The target is a redox-active disulfide protein from Geobacteraceae.

Target sequence: MKIEVLGTGCVDCITLYENTKKALAESGKQGEVLKVVEISSMLKYGITSLPALVIDGQLTCSGKLLSVAEIKGMI

Starting nanobody, numbered sequentially along its chain: QVQLQESGGGLVQAGGSLRLSCAASGSDFIIDAMGWYRQAPGKEREQVAGIYSGGRLDYADSVKGRFTISRDNDTVYLQMNSLKPEDTAVYYCAALARLRYRRGREDLYWGQGTQVTVSS

Predicted structure:
Amino acid sequence: MKIEVLGTGCVDCITLYENTKKALAESGKQGEVLKVVEISSMLKYGITSLPALVIDGQLTCSGKLLSVAEIKGMI
Amino acid sequence: QVQLQESGGGLVQAGGSLRLSCAASGSDFIIDAMGWYRQAPGKEREQVAGIYSGGRLDYADSVKGRFTISRDNDTVYLQMNSLKPEDTAVYYCAALARLRYRRGREDLYWGQGTQVTVSS
């Protein structure tokens, strides 16, 4: 599974990235977590607010921070 | 509220040059990234160039070596050299900004666009 965390380094962007890595590790599932910082990625997924989370090419949230537990429920 | 105003578009002959400017204004914002995007009739809006905090630059392959993005404070520039008819589009400024009272997230803002027309 491929998880993209969109953000340029805002506080919630950094926290979402760390929470996502922890959620994947705790799930025991195989996959990778990528940090994506480009505005062009926002255009690709049609979003205007960061941080954002994309799981296997599907936008799951934008403009908010998710907890480790919330992310585990999505993967 | 961040407002973006583009300028510098116009009509130019192939092989010519233009310099676009985009000024960001508003109260209590921090701009984490700025960029230029373009949209030709009947096509999707596409990246031209981006400039990020820390100085990282990003360019579309179609403009590498011809276009240069730069930034001075809250103003971003695009120097466009060796222009081709294929570069004809509306060029939009984009900014990724944090407002002081929403430090934990960033929002994307767009300008109104400036027309660039390159004639053969």

All structures and binding effects described here are computed predictions, not laboratory measurements.

## Candidate 1

The binder receives p.Tyr52His and p.Leu96Tyr. Its Tyr52, in CDR2, rests against target Glu38 and hydrogen-bonds to the Ile39 backbone. Its Leu96, in CDR3, sits among target Thr8, Ile39, Met42 and Leu50.

The modelled interface deteriorates sharply, and no reliable binding arrangement emerges. An aromatic ring may crowd position 96, but either mutation could be responsible.

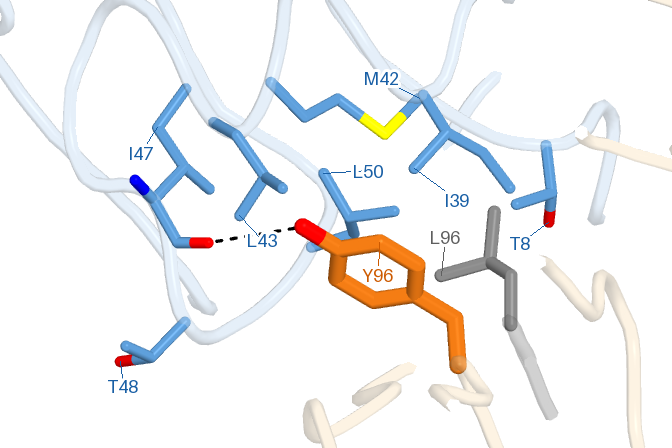
The p.Leu96Tyr site, with the old side chain gray, the new one orange, and target residues including Ile39, Met42 and Leu50 blue. Throughout, dashed lines are the polar contacts of just the one model drawn; the description keeps to bonds found in a majority of the models.

## Candidate 2

Here p.Tyr52Thr replaces the same tyrosine, while p.Arg105Ile changes a CDR3 arginine that grazes several target residues, including Asp12 and Gly63.

The modelled interaction gets weaker. Ile105 meets target Gly63, but Thr52 makes no lasting contact, probably being too short. Hydrogen bonds to the target backbone at Thr8 and Asp12 also disappear.

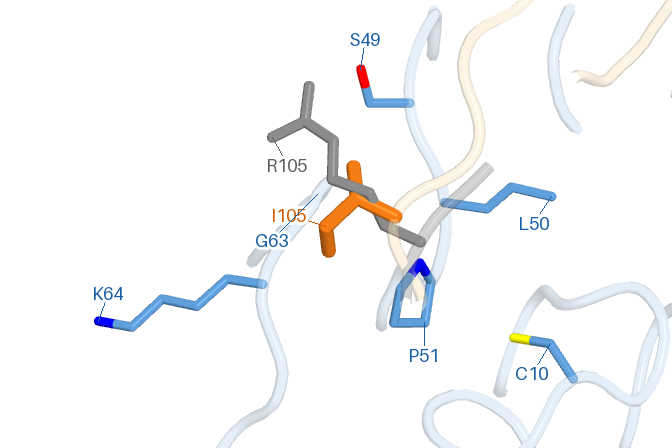
Mutation p.Arg105Ile beside target Cys10, Pro51 and Gly63.

## Candidate 3

This candidate pairs p.Tyr52His with p.Asp107Leu, replacing a CDR3 aspartate that hydrogen-bonds to target Ser49.

The pair is predicted to be strongly deleterious, leaving the binder's placement uncertain. Leucine's side chain cannot hydrogen-bond, although the histidine shared with candidate 1 is also suspect.

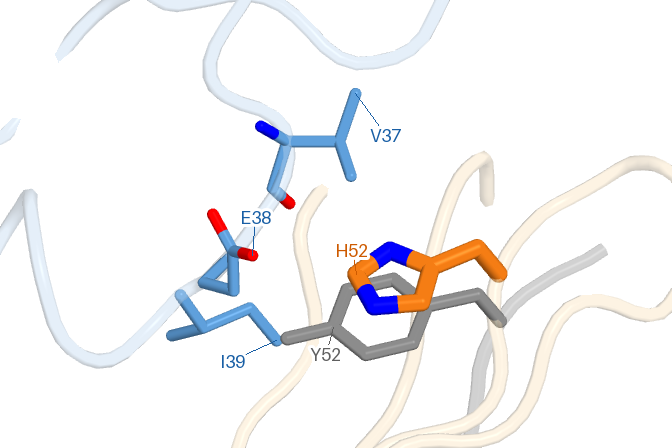
Mutation p.Tyr52His beside target Val37, Glu38 and Ile39.

## Candidate 4

CDR3 takes p.Gly104Ala and p.Asp107Asn. Gly104 bonds backbone to backbone with target Asp12, and Asp107 bonds to target Ser49.

The modelled interface improves, and this candidate replaces the starting design as the incumbent. Both hydrogen bonds persist. Binder Arg98, Glu106 and Trp110 gain packing against target Cys10, Leu50 and Leu43, respectively, while Leu108 loses target Met42. Alanine may stiffen the loop, or a neutral amide may suit position 107; the contributions cannot be separated.

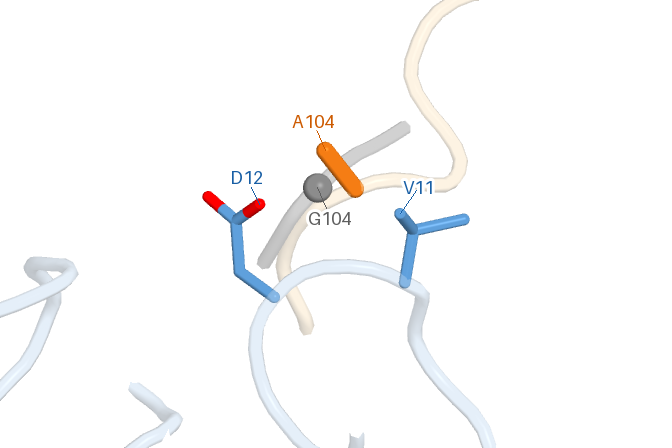
Mutation p.Gly104Ala near target Val11 and Asp12.

## Candidate 5

The mutation p.Leu108Tyr enlarges a CDR3 leucine that touches target Ile39 and Thr48 and shares a backbone hydrogen bond with the latter.

The modelled interaction becomes much weaker. Tyr108 instead meets target Met42 and Ile47, bonding to the Ile47 backbone. Binder Tyr37 loses target Leu43, and Tyr52 loses its bond to target Ile39, suggesting that the ring displaces the binder.

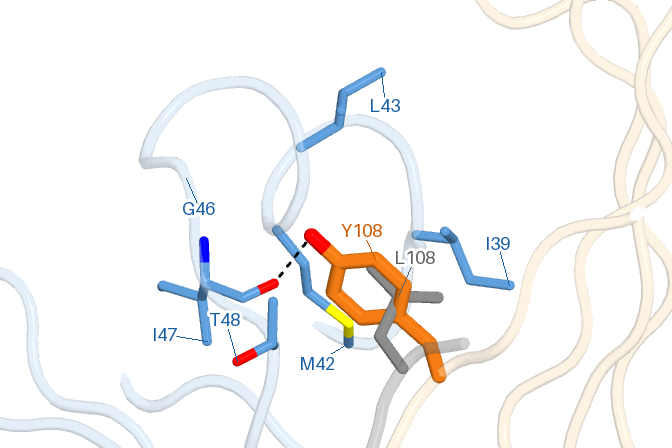
Mutation p.Leu108Tyr among target Ile39, Met42, Ile47 and Thr48.

## Candidate 6

With p.Leu96Ser comes p.Arg103Lys. Leu96 occupies the target's Ile39–Met42–Leu50 patch, and Arg103 in CDR3 pairs its backbone with that of target Val11.

A large deterioration of the modelled interface follows, with no dependable geometry to inspect. Small, polar serine probably covers the hydrophobic patch poorly, though lysine may contribute.

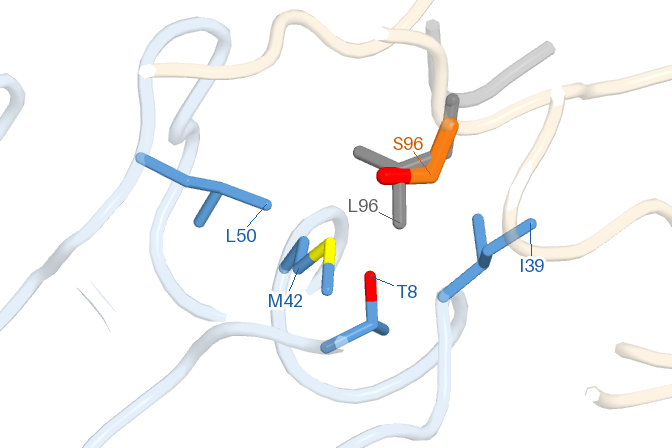
Mutation p.Leu96Ser facing target Thr8, Ile39, Met42 and Leu50.

## Candidate 7

In CDR3, p.Glu106Tyr replaces a glutamate lying against target Thr8, Cys10, Cys13 and Leu50. It hydrogen-bonds to the side chain and backbone of Thr8 and to the backbone of Leu50.

The change is predicted to be severely deleterious, and the binder cannot be placed reliably. A bulky phenol presumably cannot reproduce the carboxylate's fit against this target loop.

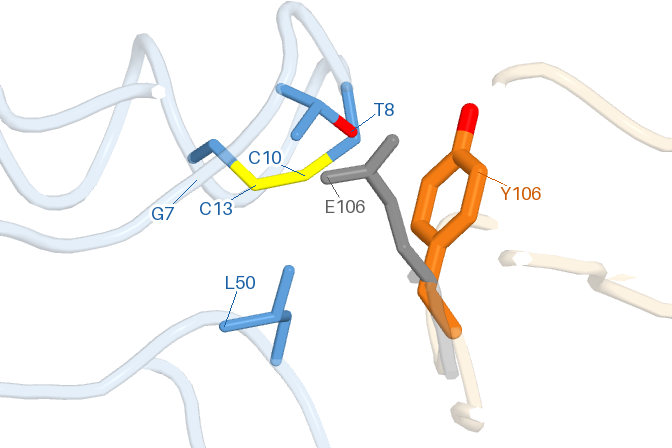
Mutation p.Glu106Tyr among target Thr8, Cys10, Cys13 and Leu50.

## Candidate 8

The mutation p.Asn107Gln adds one methylene to the residue bonded to target Ser49.

Relative to the incumbent, the modelled interaction weakens. Gln107 touches and hydrogen-bonds to both target Thr48 and Ser49, and Leu108 regains target Met42, while Leu96 loses target Thr8. These mostly richer contacts do not explain the decline.

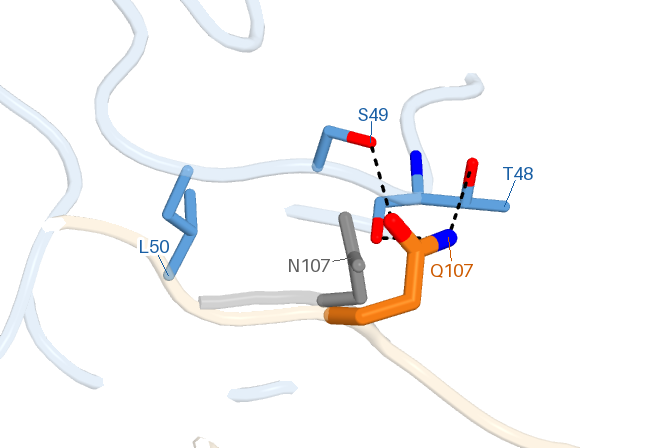
Mutation p.Asn107Gln alongside target Thr48, Ser49 and Leu50.

## Candidate 9

This candidate combines p.Ser53Pro, at a CDR2 position without stable target contact, and p.Leu96Val, which shortens the side chain on target Thr8 and the hydrophobic patch.

The modelled interaction gets stronger, and both mutations enter the incumbent. Val96 retains target Ile39, Met42 and Leu50 but not Thr8, which Pro53 brushes. Tyr52 gains target Val37, and Leu108 recovers target Met42. Proline may organize CDR2, and valine may let its neighbours settle closer, but neither is tested alone.

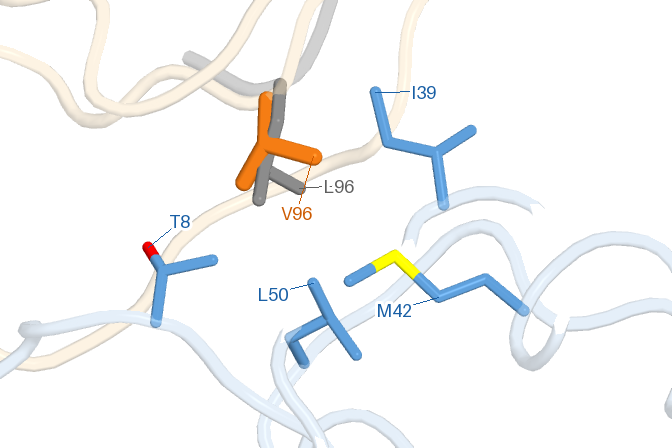
Mutation p.Leu96Val facing target Thr8, Ile39, Met42 and Leu50.

## Candidate 10

In CDR2, p.Asp58Thr replaces an aspartate that has no persistent partner on the target.

It is predicted to be beneficial and is carried forward. Thr58 also lacks a partner, so contacts offer no explanation. Removing negative charge near target Glu38 may ease repulsion.

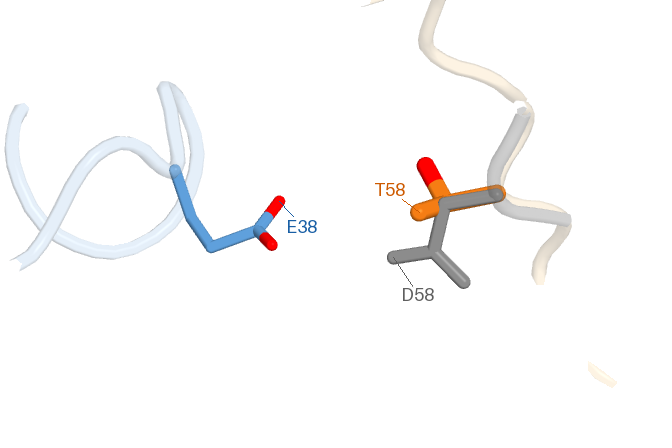
Mutation p.Asp58Thr shown with target Glu38.

## Candidate 11

Two carboxylates arrive with p.Val96Glu and p.Asn107Asp. In the current incumbent, Val96 touches target Thr8 as well as the hydrophobic patch, while Asn107 only skims target Thr48, Ser49 and Leu50.

The modelled interface deteriorates greatly. Glu96 bonds to target Thr8 and Asp107 to target Ser49, but Glu106 loses its packing against that threonine. Glu96 remains on the patch, where burying a charge probably costs more than the hydrogen bonds repay.

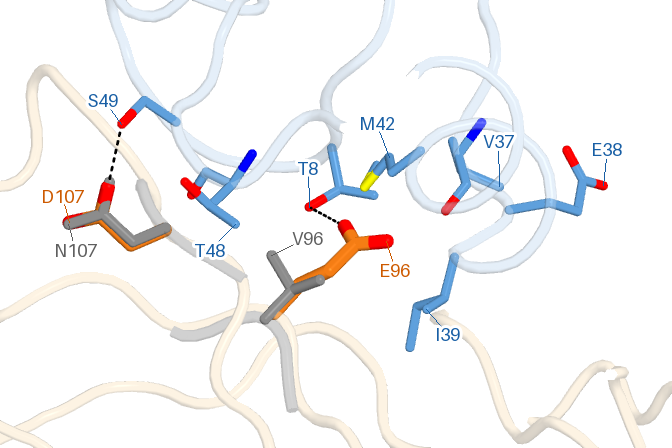
Mutations p.Val96Glu and p.Asn107Asp with target Thr8, Ile39, Met42 and Ser49.

## Candidate 12

The mutation p.Tyr52Phe removes only a hydroxyl. Tyr52 lies along target Val37, Glu38 and Ile39 and bonds to the Ile39 backbone.

The result is a far weaker modelled interaction. Phe52 keeps target Val37 and Glu38 but loses both packing and bonding with Ile39. The hydroxyl appears to anchor the ring by satisfying a backbone polar group.

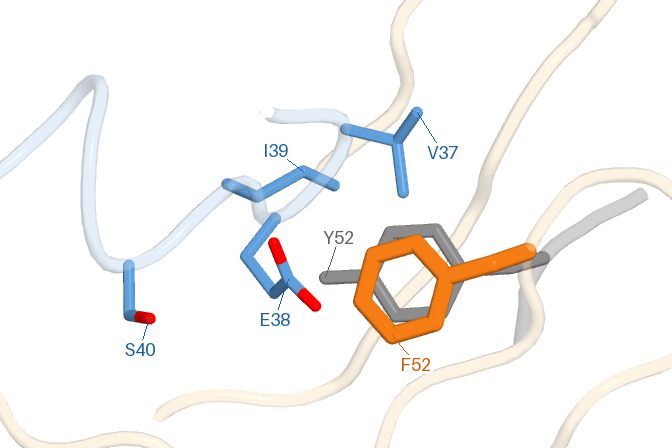
Mutation p.Tyr52Phe beside target Val37, Glu38 and Ile39.

## Candidate 13

With p.Val96Gln, a neutral amide replaces the valine against target Thr8 and the hydrophobic patch.

This is predicted to be highly deleterious. Gln96 stays on the patch but loses target Thr8. Even without charge, a longer polar side chain seems ill suited to these nonpolar surroundings.

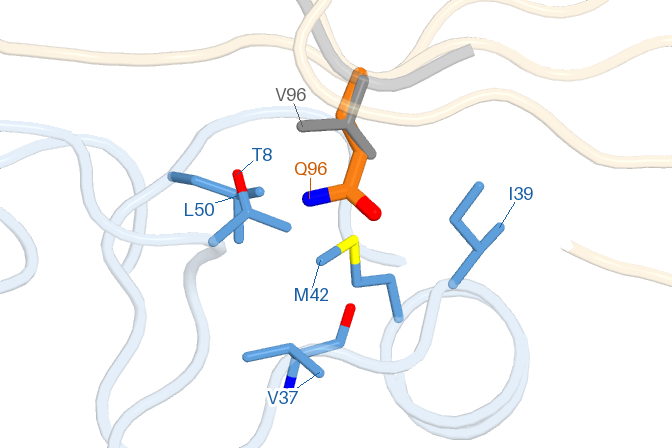
Mutation p.Val96Gln among target Thr8, Ile39, Met42 and Leu50.

## Candidate 14

The mutations p.Ala94Val and p.Leu108Glu alter two CDR3 residues touching target Ile39. Leu108 also contacts target Met42 and Thr48.

The modelled interaction weakens drastically, and no trustworthy arrangement remains. Charge beside the hydrophobic patch is a plausible cause, as is crowding at position 94.

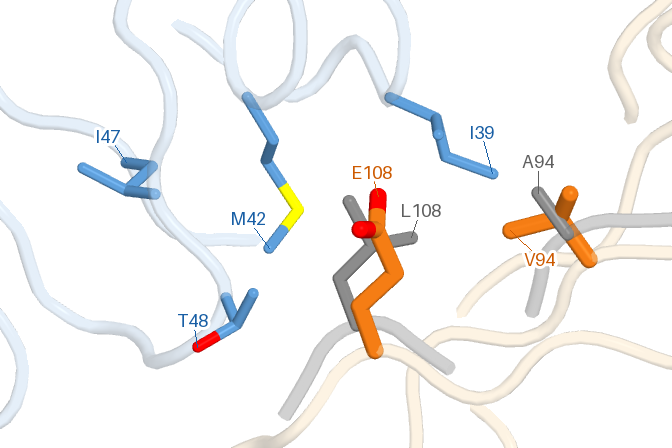
Mutations p.Leu108Glu and p.Ala94Val near target Ile39, Met42 and Thr48.

## Candidate 15

Here p.Ala104Arg places a positive side chain on the residue whose backbone bonds to target Asp12.

The mutation is predicted to be essentially neutral, so the incumbent stays. Arg104 keeps the bond and adds packing and a salt bridge with target Asp12. The cost of desolvating and immobilizing arginine may cancel that attraction.

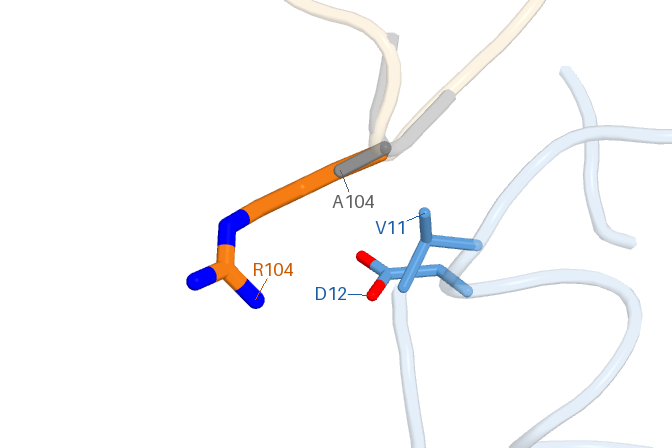
Mutation p.Ala104Arg near target Val11 and Asp12.

## Candidate 16

The mutations p.Tyr52Arg and p.Asn107Arg replace the tyrosine bonded to target Ile39 and the asparagine skimming target residues 48–50.

The modelled interface deteriorates markedly. Arg52 forms a salt bridge with target Glu38 while binder Arg56 loses its own, and Arg107 makes only glancing contact. Pro53 gains target Thr8 and Val37, but Arg98 loses target Cys10, and the bonds to the target backbone at Ile39 and Asp12 vanish. The new ion pair seems merely to replace an existing one while sacrificing the tyrosine anchor.

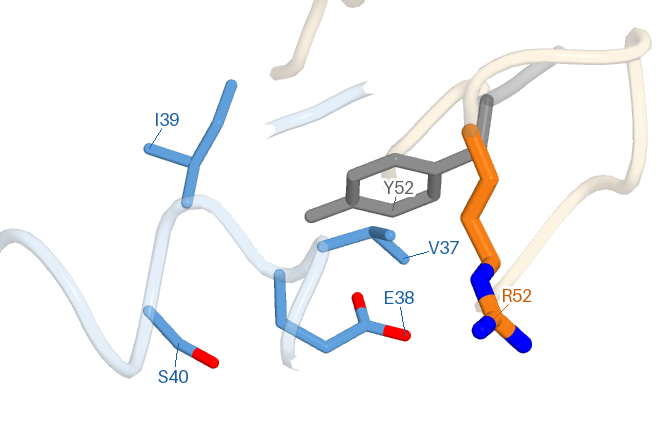
Mutation p.Tyr52Arg beside target Val37, Glu38 and Ile39.

## What the predictions favor

The best design is candidate 10, carrying p.Ser53Pro, p.Asp58Thr, p.Leu96Val, p.Gly104Ala and p.Asp107Asn. Its interface is confidently modelled and greatly improved over the start.

Final sequence: QVQLQESGGGLVQAGGSLRLSCAASGSDFIIDAMGWYRQAPGKEREQVAGIYPGGRLTYADSVKGRFTISRDNDTVYLQMNSLKPEDTAVYYCAAVARLRYRRARENLYWGQGTQVTVSS

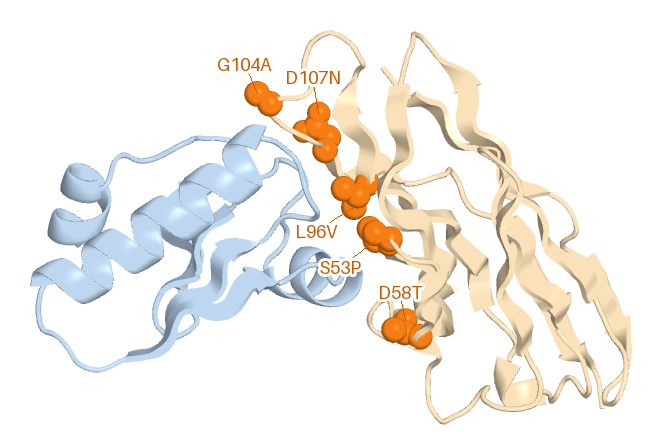
The whole final complex, with the target pale blue, the binder pale orange and the mutated side chains as orange spheres.

The predictions favor compact aliphatic side chains around target Ile39, Met42 and Leu50, supplied by binder Ala94, Val96 and Leu108. Framework Tyr37, Arg45, Gln47 and Trp110 extend the coverage over the target helix at Ser40 and Leu43.

Around this core they favor precise polar partners: Tyr52 with its hydroxyl for the target Ile39 backbone, and Glu106 for target Thr8. Binder Arg56 and Arg105 pair with target Glu38 and Asp12, respectively, while the CDR3 backbone bonds to target Val11, Asp12, Thr48 and Leu50. Threonine is preferred to aspartate at binder position 58, and asparagine to glutamine at 107.

They disfavor replacing Tyr52 or Glu106, and placing aromatic, polar or charged side chains at binder positions 96 and 108, although some of that evidence comes from paired mutations. Extra hydrogen bonds or salt bridges do not by themselves strengthen predicted binding.